# Mutating a nanobody against YjhB

The target is the Bacillus NUDIX-family ADP-ribose pyrophosphatase YjhB.

Target sequence: MEIFQGAAALCINKDENLLMVLQGRPDVKEEELKWSVPSGGKFENETFEQCCIREVKEETGYDVRIIQKVHEKTGDSNGYNVHIVYYEVEVIGGKAEICDPDGLIHEISWKSLSEIERIHLSFPEDKELFHQFVLDENYF

Starting nanobody, numbered sequentially: QLQLVESGGGLVQAGGSMRLSCAASGTLNVPKMGWHRQAPGKQRELVAKIGSSFDKYDDSVKGRFTISRDNTKNTVYLQMNSLKVEDTAVYYCAALGYVGRRTIYWGQGTQVTVSS

Backbone model:
Amino acid sequence: MEIFQGAAALCINKDENLLMVLQGRPDVKEEELKWSVPSGGKFENETFEQCCIREVKEETGYDVRIIQKVHEKTGDSNGYNVHIVYYEVEVIGGKAEICDPDGLIHEISWKSLSEIERIHLSFPEDKELFHQFVLDENYF
Amino acid sequence: QLQLVESGGGLVQAGGSMRLSCAASGTLNVPKMGWHRQAPGKQRELVAKIGSSFDKYDDSVKGRFTISRDNTKNTVYLQMNSLKVEDTAVYYCAALGYVGRRTIYWGQGTQVTVSS
Repeated sequence: MEIFQGAAALCINKDENLLMVLQGRPDVKEEELKWSVPSGGKFENETFEQCCIREVKEETGYDVRIIQKVHEKTGDSNGYNVHIVYYEVEVIGGKAEICDPDGLIHEISWKSLSEIERIHLSFPEDKELFHQFVLDENYF
Repeated sequence: QLQLVESGGGLVQAGGSMRLSCAASGTLNVPKMGWHRQAPGKQRELVAKIGSSFDKYDDSVKGRFTISRDNTKNTVYLQMNSLKVEDTAVYYCAALGYVGRRTIYWGQGTQVTVSS
């Protein structure tokens, strides 16, 4: 059985908001676009950490470094077997710019805790993770 | 297991200075550390925190307090200058760390008393 391997980034700015991207195919209706954190599939010859850094750069234009692993998702997600590693990252350079080669990213935004509760997520099972991550950051 | 050990508290006259230290024991990377305080009869409040990329200060201490860290020792410092009687509180070290899950860790606190 083939497993989709990838990485996702949890990145907090100085306002304690979470870096998110609005994603979907270029030709779908606006209401079909959904929010996620920067993420994508791993190449065979890169590590999960390298994948995370590359996907953040491609999808948001930011250069980041890995702080720590914070979560792993394995098993079924949207009908696929997945292995996704989630990293806390920090911005070390770059600027907001969509350079996504697949044309799937439509907006970059720093979302507050309250916004995360209201927006439509590409992966609804991640809502609790994002909520708790931002909540801990806000109350810290 | 993550433990935070504060030191440096005590009695100081108003206008004086004091430096608090907090060391995180163990080998864990602790990228975010900070200080909170609790005055008698009040809720615990943020004083200052230092992250990987930025610092944050409560407005009441800006310009008087400085947070810093020694990344090689997992140690955070709070330099408190121009102390006021209102700064009297128990000062708690805090860390936002990952030991199985990401959570906030607290020290036991150190008393700072500012006399007039």

All structures here are computed models, and the binding outcomes drawn from them are predictions, not measurements.

1. The first candidate combines S52A and R102V. The binder's Ser52 only grazes the target, while Arg102 in CDR3 salt-bridges target Glu88 and Glu137. The predicted effect on affinity is detrimental. Ala52 meets target Ile67, but Val102 finds no lasting partner, so the lost bridges are the likely cost.

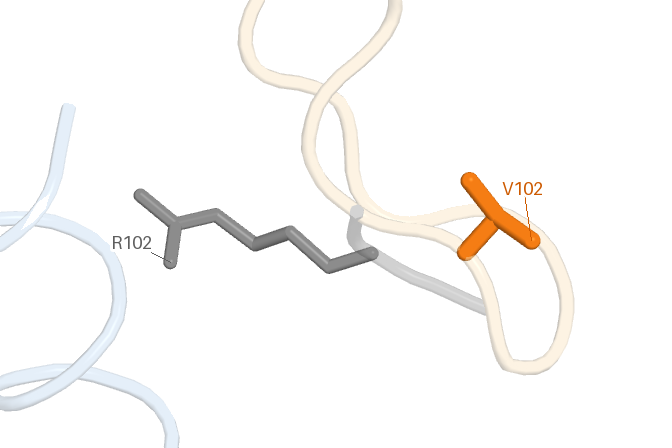
R102V with the old binder overlaid on the new pose: old side chain gray, new orange, and no target residue (blue elsewhere) near enough to draw. Only one of the repeated predictions is pictured each time, with dashes for its possible hydrogen bonds; a bond that most other predictions lack is treated as absent in the text.

2. Let's talk about K32A with R102V. Like Arg102, Lys32 in CDR1 pairs with target Glu88 and Glu137. The change is predicted to hurt binding badly. No reliable pose emerges, plausibly because both charges facing this acidic patch are gone.

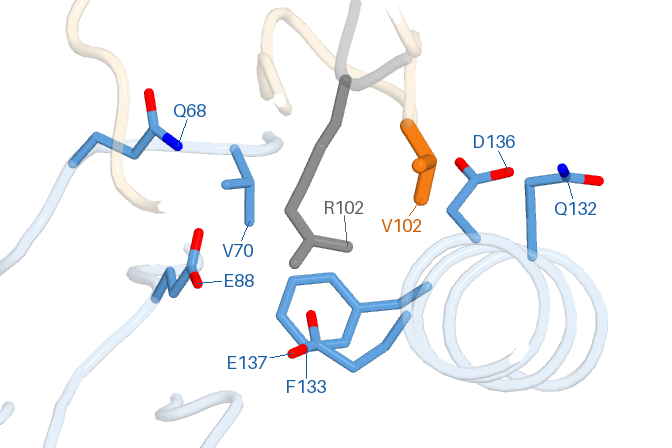
R102V overlaid on the earlier pose, near target Glu88, Phe133 and Glu137.

3. L96Y and Y98Q alter CDR3, where Leu96 lies against target Asp136, Glu137 and Phe140, and Tyr98 against Gln68 and Val70. The variant models as a severely compromised binder. It cannot be placed with confidence, and neither mutation can be blamed alone.

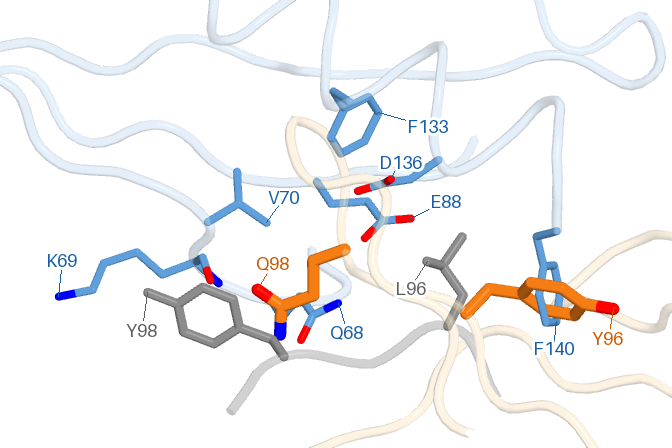
L96Y and Y98Q overlaid on the earlier pose, near target Gln68, Val70 and Phe140.

4. P31L replaces a CDR1 proline resting on target Ile67, and G51R a CDR2 glycine with no stable contact. The expected effect on affinity is beneficial, and this becomes the working design. The pose shifts: Leu31 meets target Phe133, while Arg51 bridges Glu16 and Glu88, hydrogen-bonds the Phe133 backbone and lies along Ile12, Phe133 and Leu135. Binder Lys32 trades its former bridges for Glu16, which Lys49 releases. Arginine's long, charge-tipped chain seems suited to this mixed greasy and acidic surface, though the credit belongs to the pair.

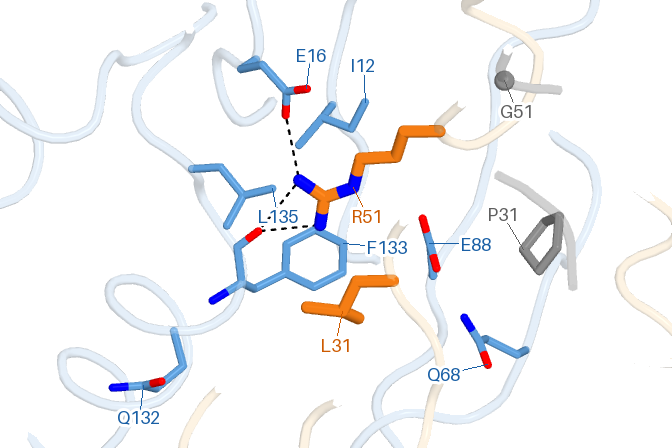
G51R and P31L among target Glu16, Glu88, Phe133 and Leu135.

5. Consider S52K and I104W. Ser52 now hydrogen-bonds target Glu90, and Ile104 in CDR3 contacts Tyr139 and Phe140. Predicted binding suffers greatly. No convincing complex forms; crowding by either larger side chain is one possibility.

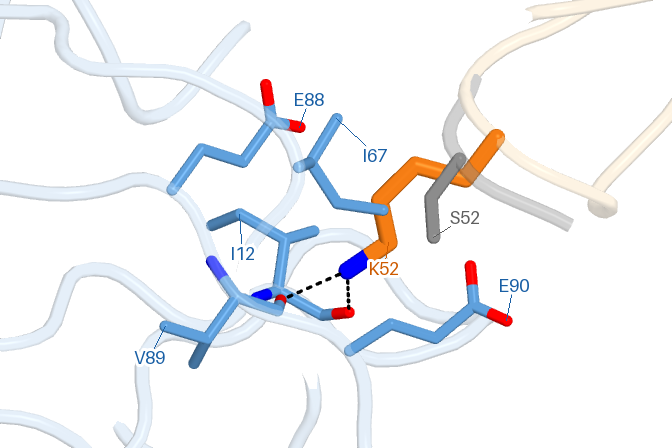
S52K beside target Ile67, Glu88 and Glu90.

6. F54M changes a CDR2 ring lying on target Asn13 and Lys14. R102N removes a side chain that now hydrogen-bonds the target's His131 and Val134 backbones and touches Leu135 and Tyr139. The variant behaves as a weaker binder in the model. Met54 moves to target Ile12, Asn102 engages only Gln132, and binder Arg51 loses its Glu88 bridge, any of which could contribute.

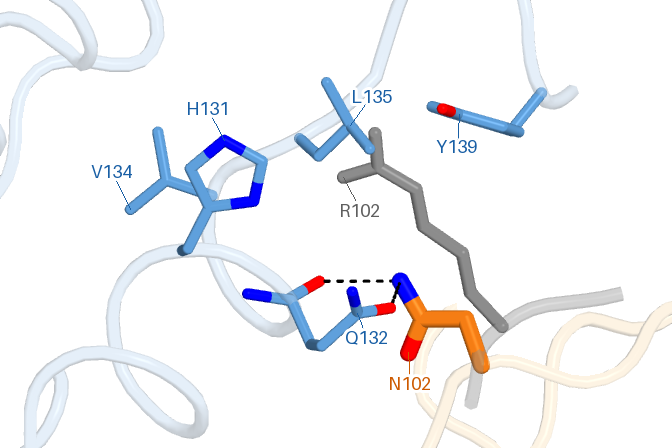
R102N with target His131, Gln132, Val134, Leu135 and Tyr139.

7. R51Y replaces the arginine bridging target Glu16 and Glu88, and A94K a CDR3 alanine against Phe140. The computed effect on affinity is strongly detrimental. With no dependable pose, one can only suspect the lost bridges or a long, charged chain crowding Phe140.

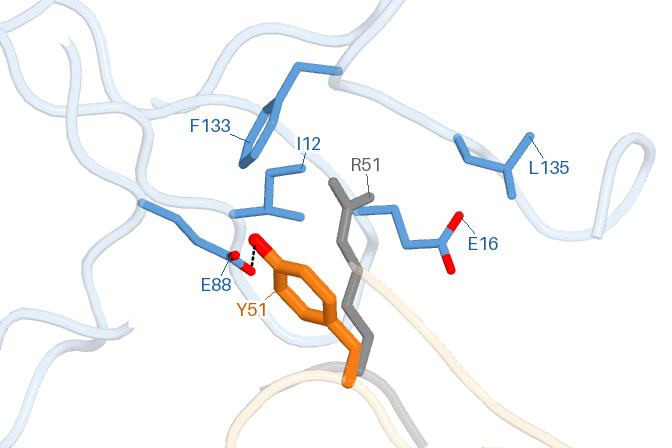
R51Y amid target Glu16, Glu88 and Phe133.

8. Let's turn to N29P and S52A. Asn29 in CDR1 hydrogen-bonds the target's Lys69 backbone, and Ser52 bonds to Glu90. The pair is predicted to help binding and joins the working design. Both bonds go, but Pro29 settles on target Val70 and binder Tyr98 gains a hydrogen bond to His71. Ala52 makes little contact. Proline may stiffen the loop while adding nonpolar packing.

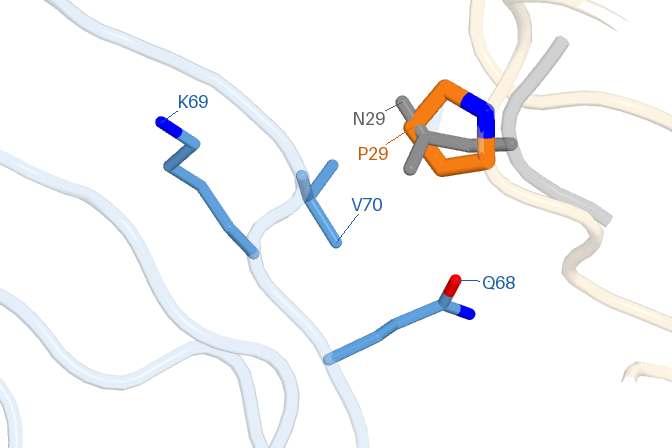
N29P beside target Gln68, Lys69 and Val70.

9. M33I alters a CDR1 residue that just brushes target Phe140, while Y98T removes a ring contacting Val70, His71, Leu129 and Gln132. The variant models as a poorer binder. Ile33 stays peripheral and Thr98 hardly reaches the target, suggesting that threonine is too short here.

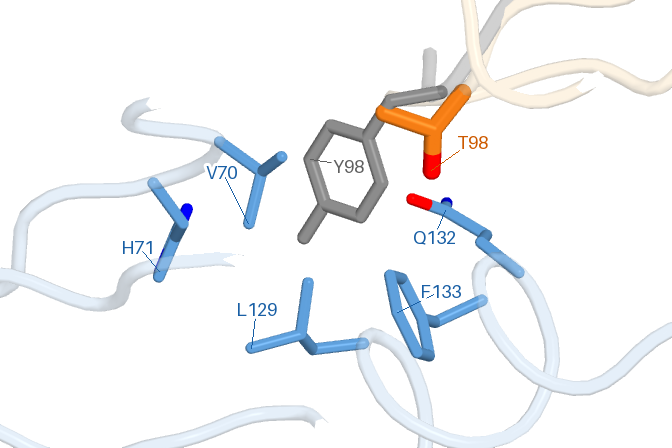
Y98T facing target Val70, His71, Leu129 and Gln132.

10. K32Q comes with R102V. Lys32 bridges target Glu16 and touches Leu135 and Phe140, while Arg102 now holds only Tyr139. The predicted effect on affinity is beneficial, and both are carried forward. Gln32 keeps the packing without the charge. Val102 nestles against target Gln132, Leu135 and Tyr139, its backbone bonding to Gln132 and Tyr139. Unlike in candidates 1 and 2, Arg102 has no salt bridges to lose, which may be why valine now fits.

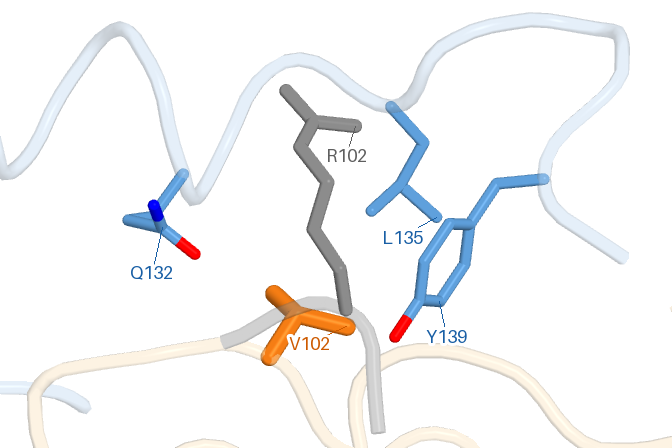
R102V with the old binder overlaid on the new pose, near target Gln132, Leu135 and Tyr139.

11. Take V30I and Y98L. The Val30 backbone bonds to target Gln68, and Tyr98 covers Val70, Leu129 and Gln132. Predicted binding hardly changes, so the working design stands. Ile30 keeps the backbone bond, and Leu98 retains only target Gln132, which apparently suffices.

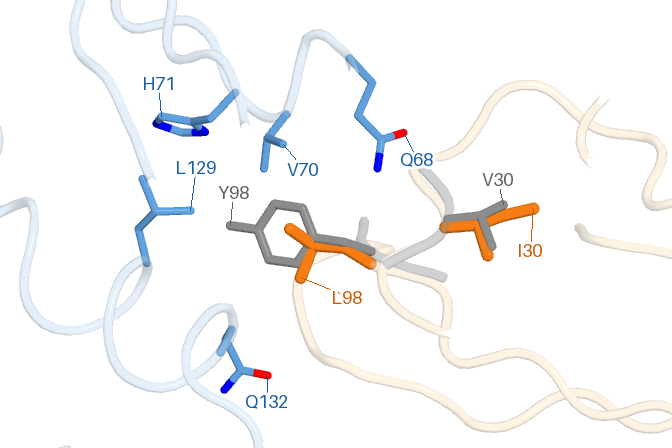
V30I and Y98L with target Gln68, Val70, Leu129 and Gln132.

12. A52N enlarges a residue skimming target Ile67 and Glu90, and V102S replaces the valine against Gln132, Leu135 and Tyr139. The variant is predicted to be a compromised binder. Asn52 gains a hydrogen bond to target Glu88, while Ser102 keeps the backbone bonds but loses the packing. That loss may outweigh the added polar contacts.

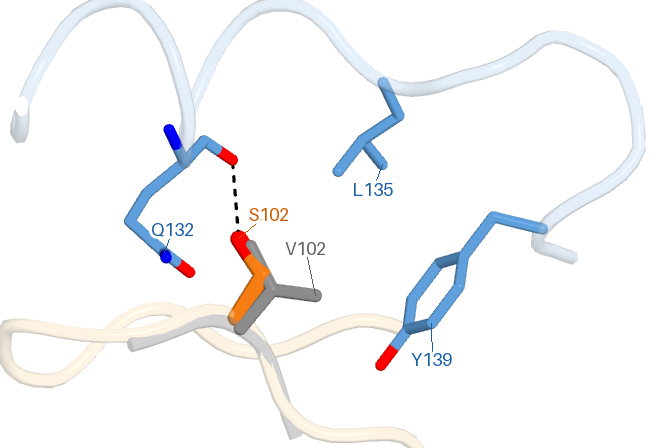
V102S beside target Gln132, Leu135 and Tyr139.

13. G100Q and I104F both fall in CDR3, where Gly100 scarcely meets target Gln132 and Ile104 leans on Phe140. Essentially no effect on affinity is expected, and neither is kept. Gln100 stays marginal. Phe104 picks up target Tyr139 as binder Val102 lets it go, perhaps an even trade.

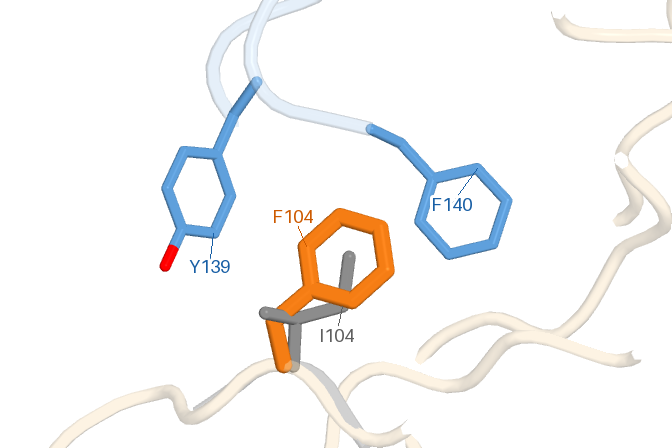
I104F with target Tyr139 and Phe140.

14. Let's look at G100F and I104L, replacing the same glycine near target Gln132 and isoleucine on Phe140. Modelled binding is about the same, and the working design stays. Phe100 adds almost no contact, and Leu104 seems simply to do isoleucine's job.

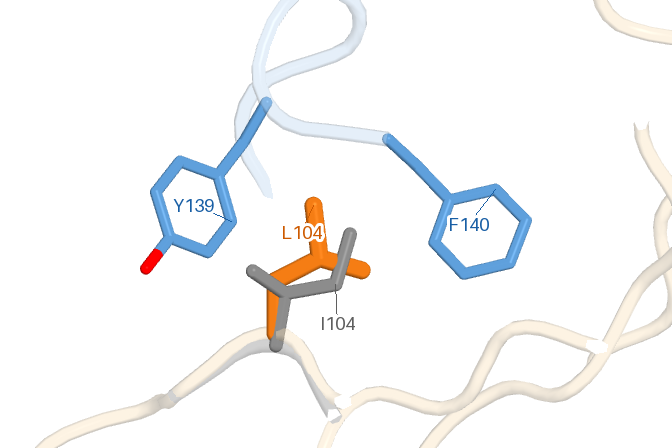
I104L with target Tyr139 and Phe140.

15. F54Y modifies the ring on target Asn13 and Lys14, and Y98L removes the one on Val70, Leu129 and Gln132. The variant models as equivalent to the working design and is not adopted. Tyr54 keeps both partners, suggesting the hydroxyl matters little, and Leu98 again holds target Gln132.

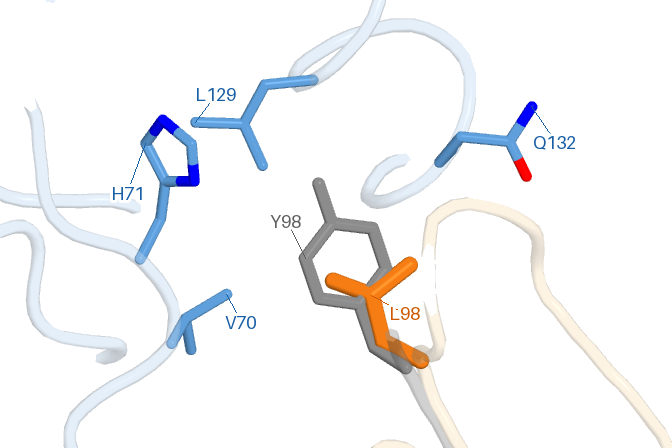
Y98L near target Val70, His71, Leu129 and Gln132.

The best design is candidate 10, which carries N29P, P31L, K32Q, G51R, S52A and R102V. It has a confidently modelled interface and is predicted to bind far better than the start.

Final sequence: QLQLVESGGGLVQAGGSMRLSCAASGTLPVLQMGWHRQAPGKQRELVAKIRASFDKYDDSVKGRFTISRDNTKNTVYLQMNSLKVEDTAVYYCAALGYVGRVTIYWGQGTQVTVSS

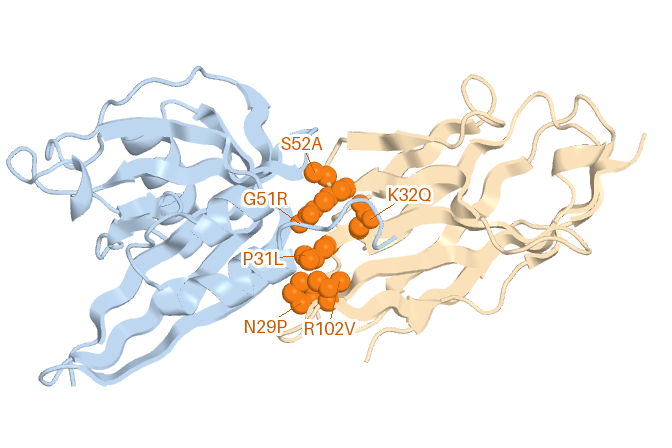
The final complex, target pale blue and binder pale orange, with mutated side chains as orange spheres.

The predictions favor a binder with one well-placed charge amid nonpolar packing. Arginine at 51 spans target Glu16 and Glu88, while proline at 29 and leucine at 31 cover Val70 and Phe133. Target Phe140 is surrounded by binder Gln32, His36, Leu46, Lys49, Ala94, Leu96 and Ile104. Binder Val30 and Ser53 supply hydrogen bonds to target Gln68 and Glu90.

In this pose, the favored binders have a small residue at 52, an aromatic ring at 54, tyrosine or leucine at 98, and valine at 102. Position 104 accepts isoleucine, leucine or phenylalanine, position 100 is permissive, and position 32 need not be charged. Because the mutations come in pairs, the warnings are tentative: avoid losing Arg51, enlarging 52, 94 or 96, placing tryptophan at 104, or putting short polar side chains at 98 or 102.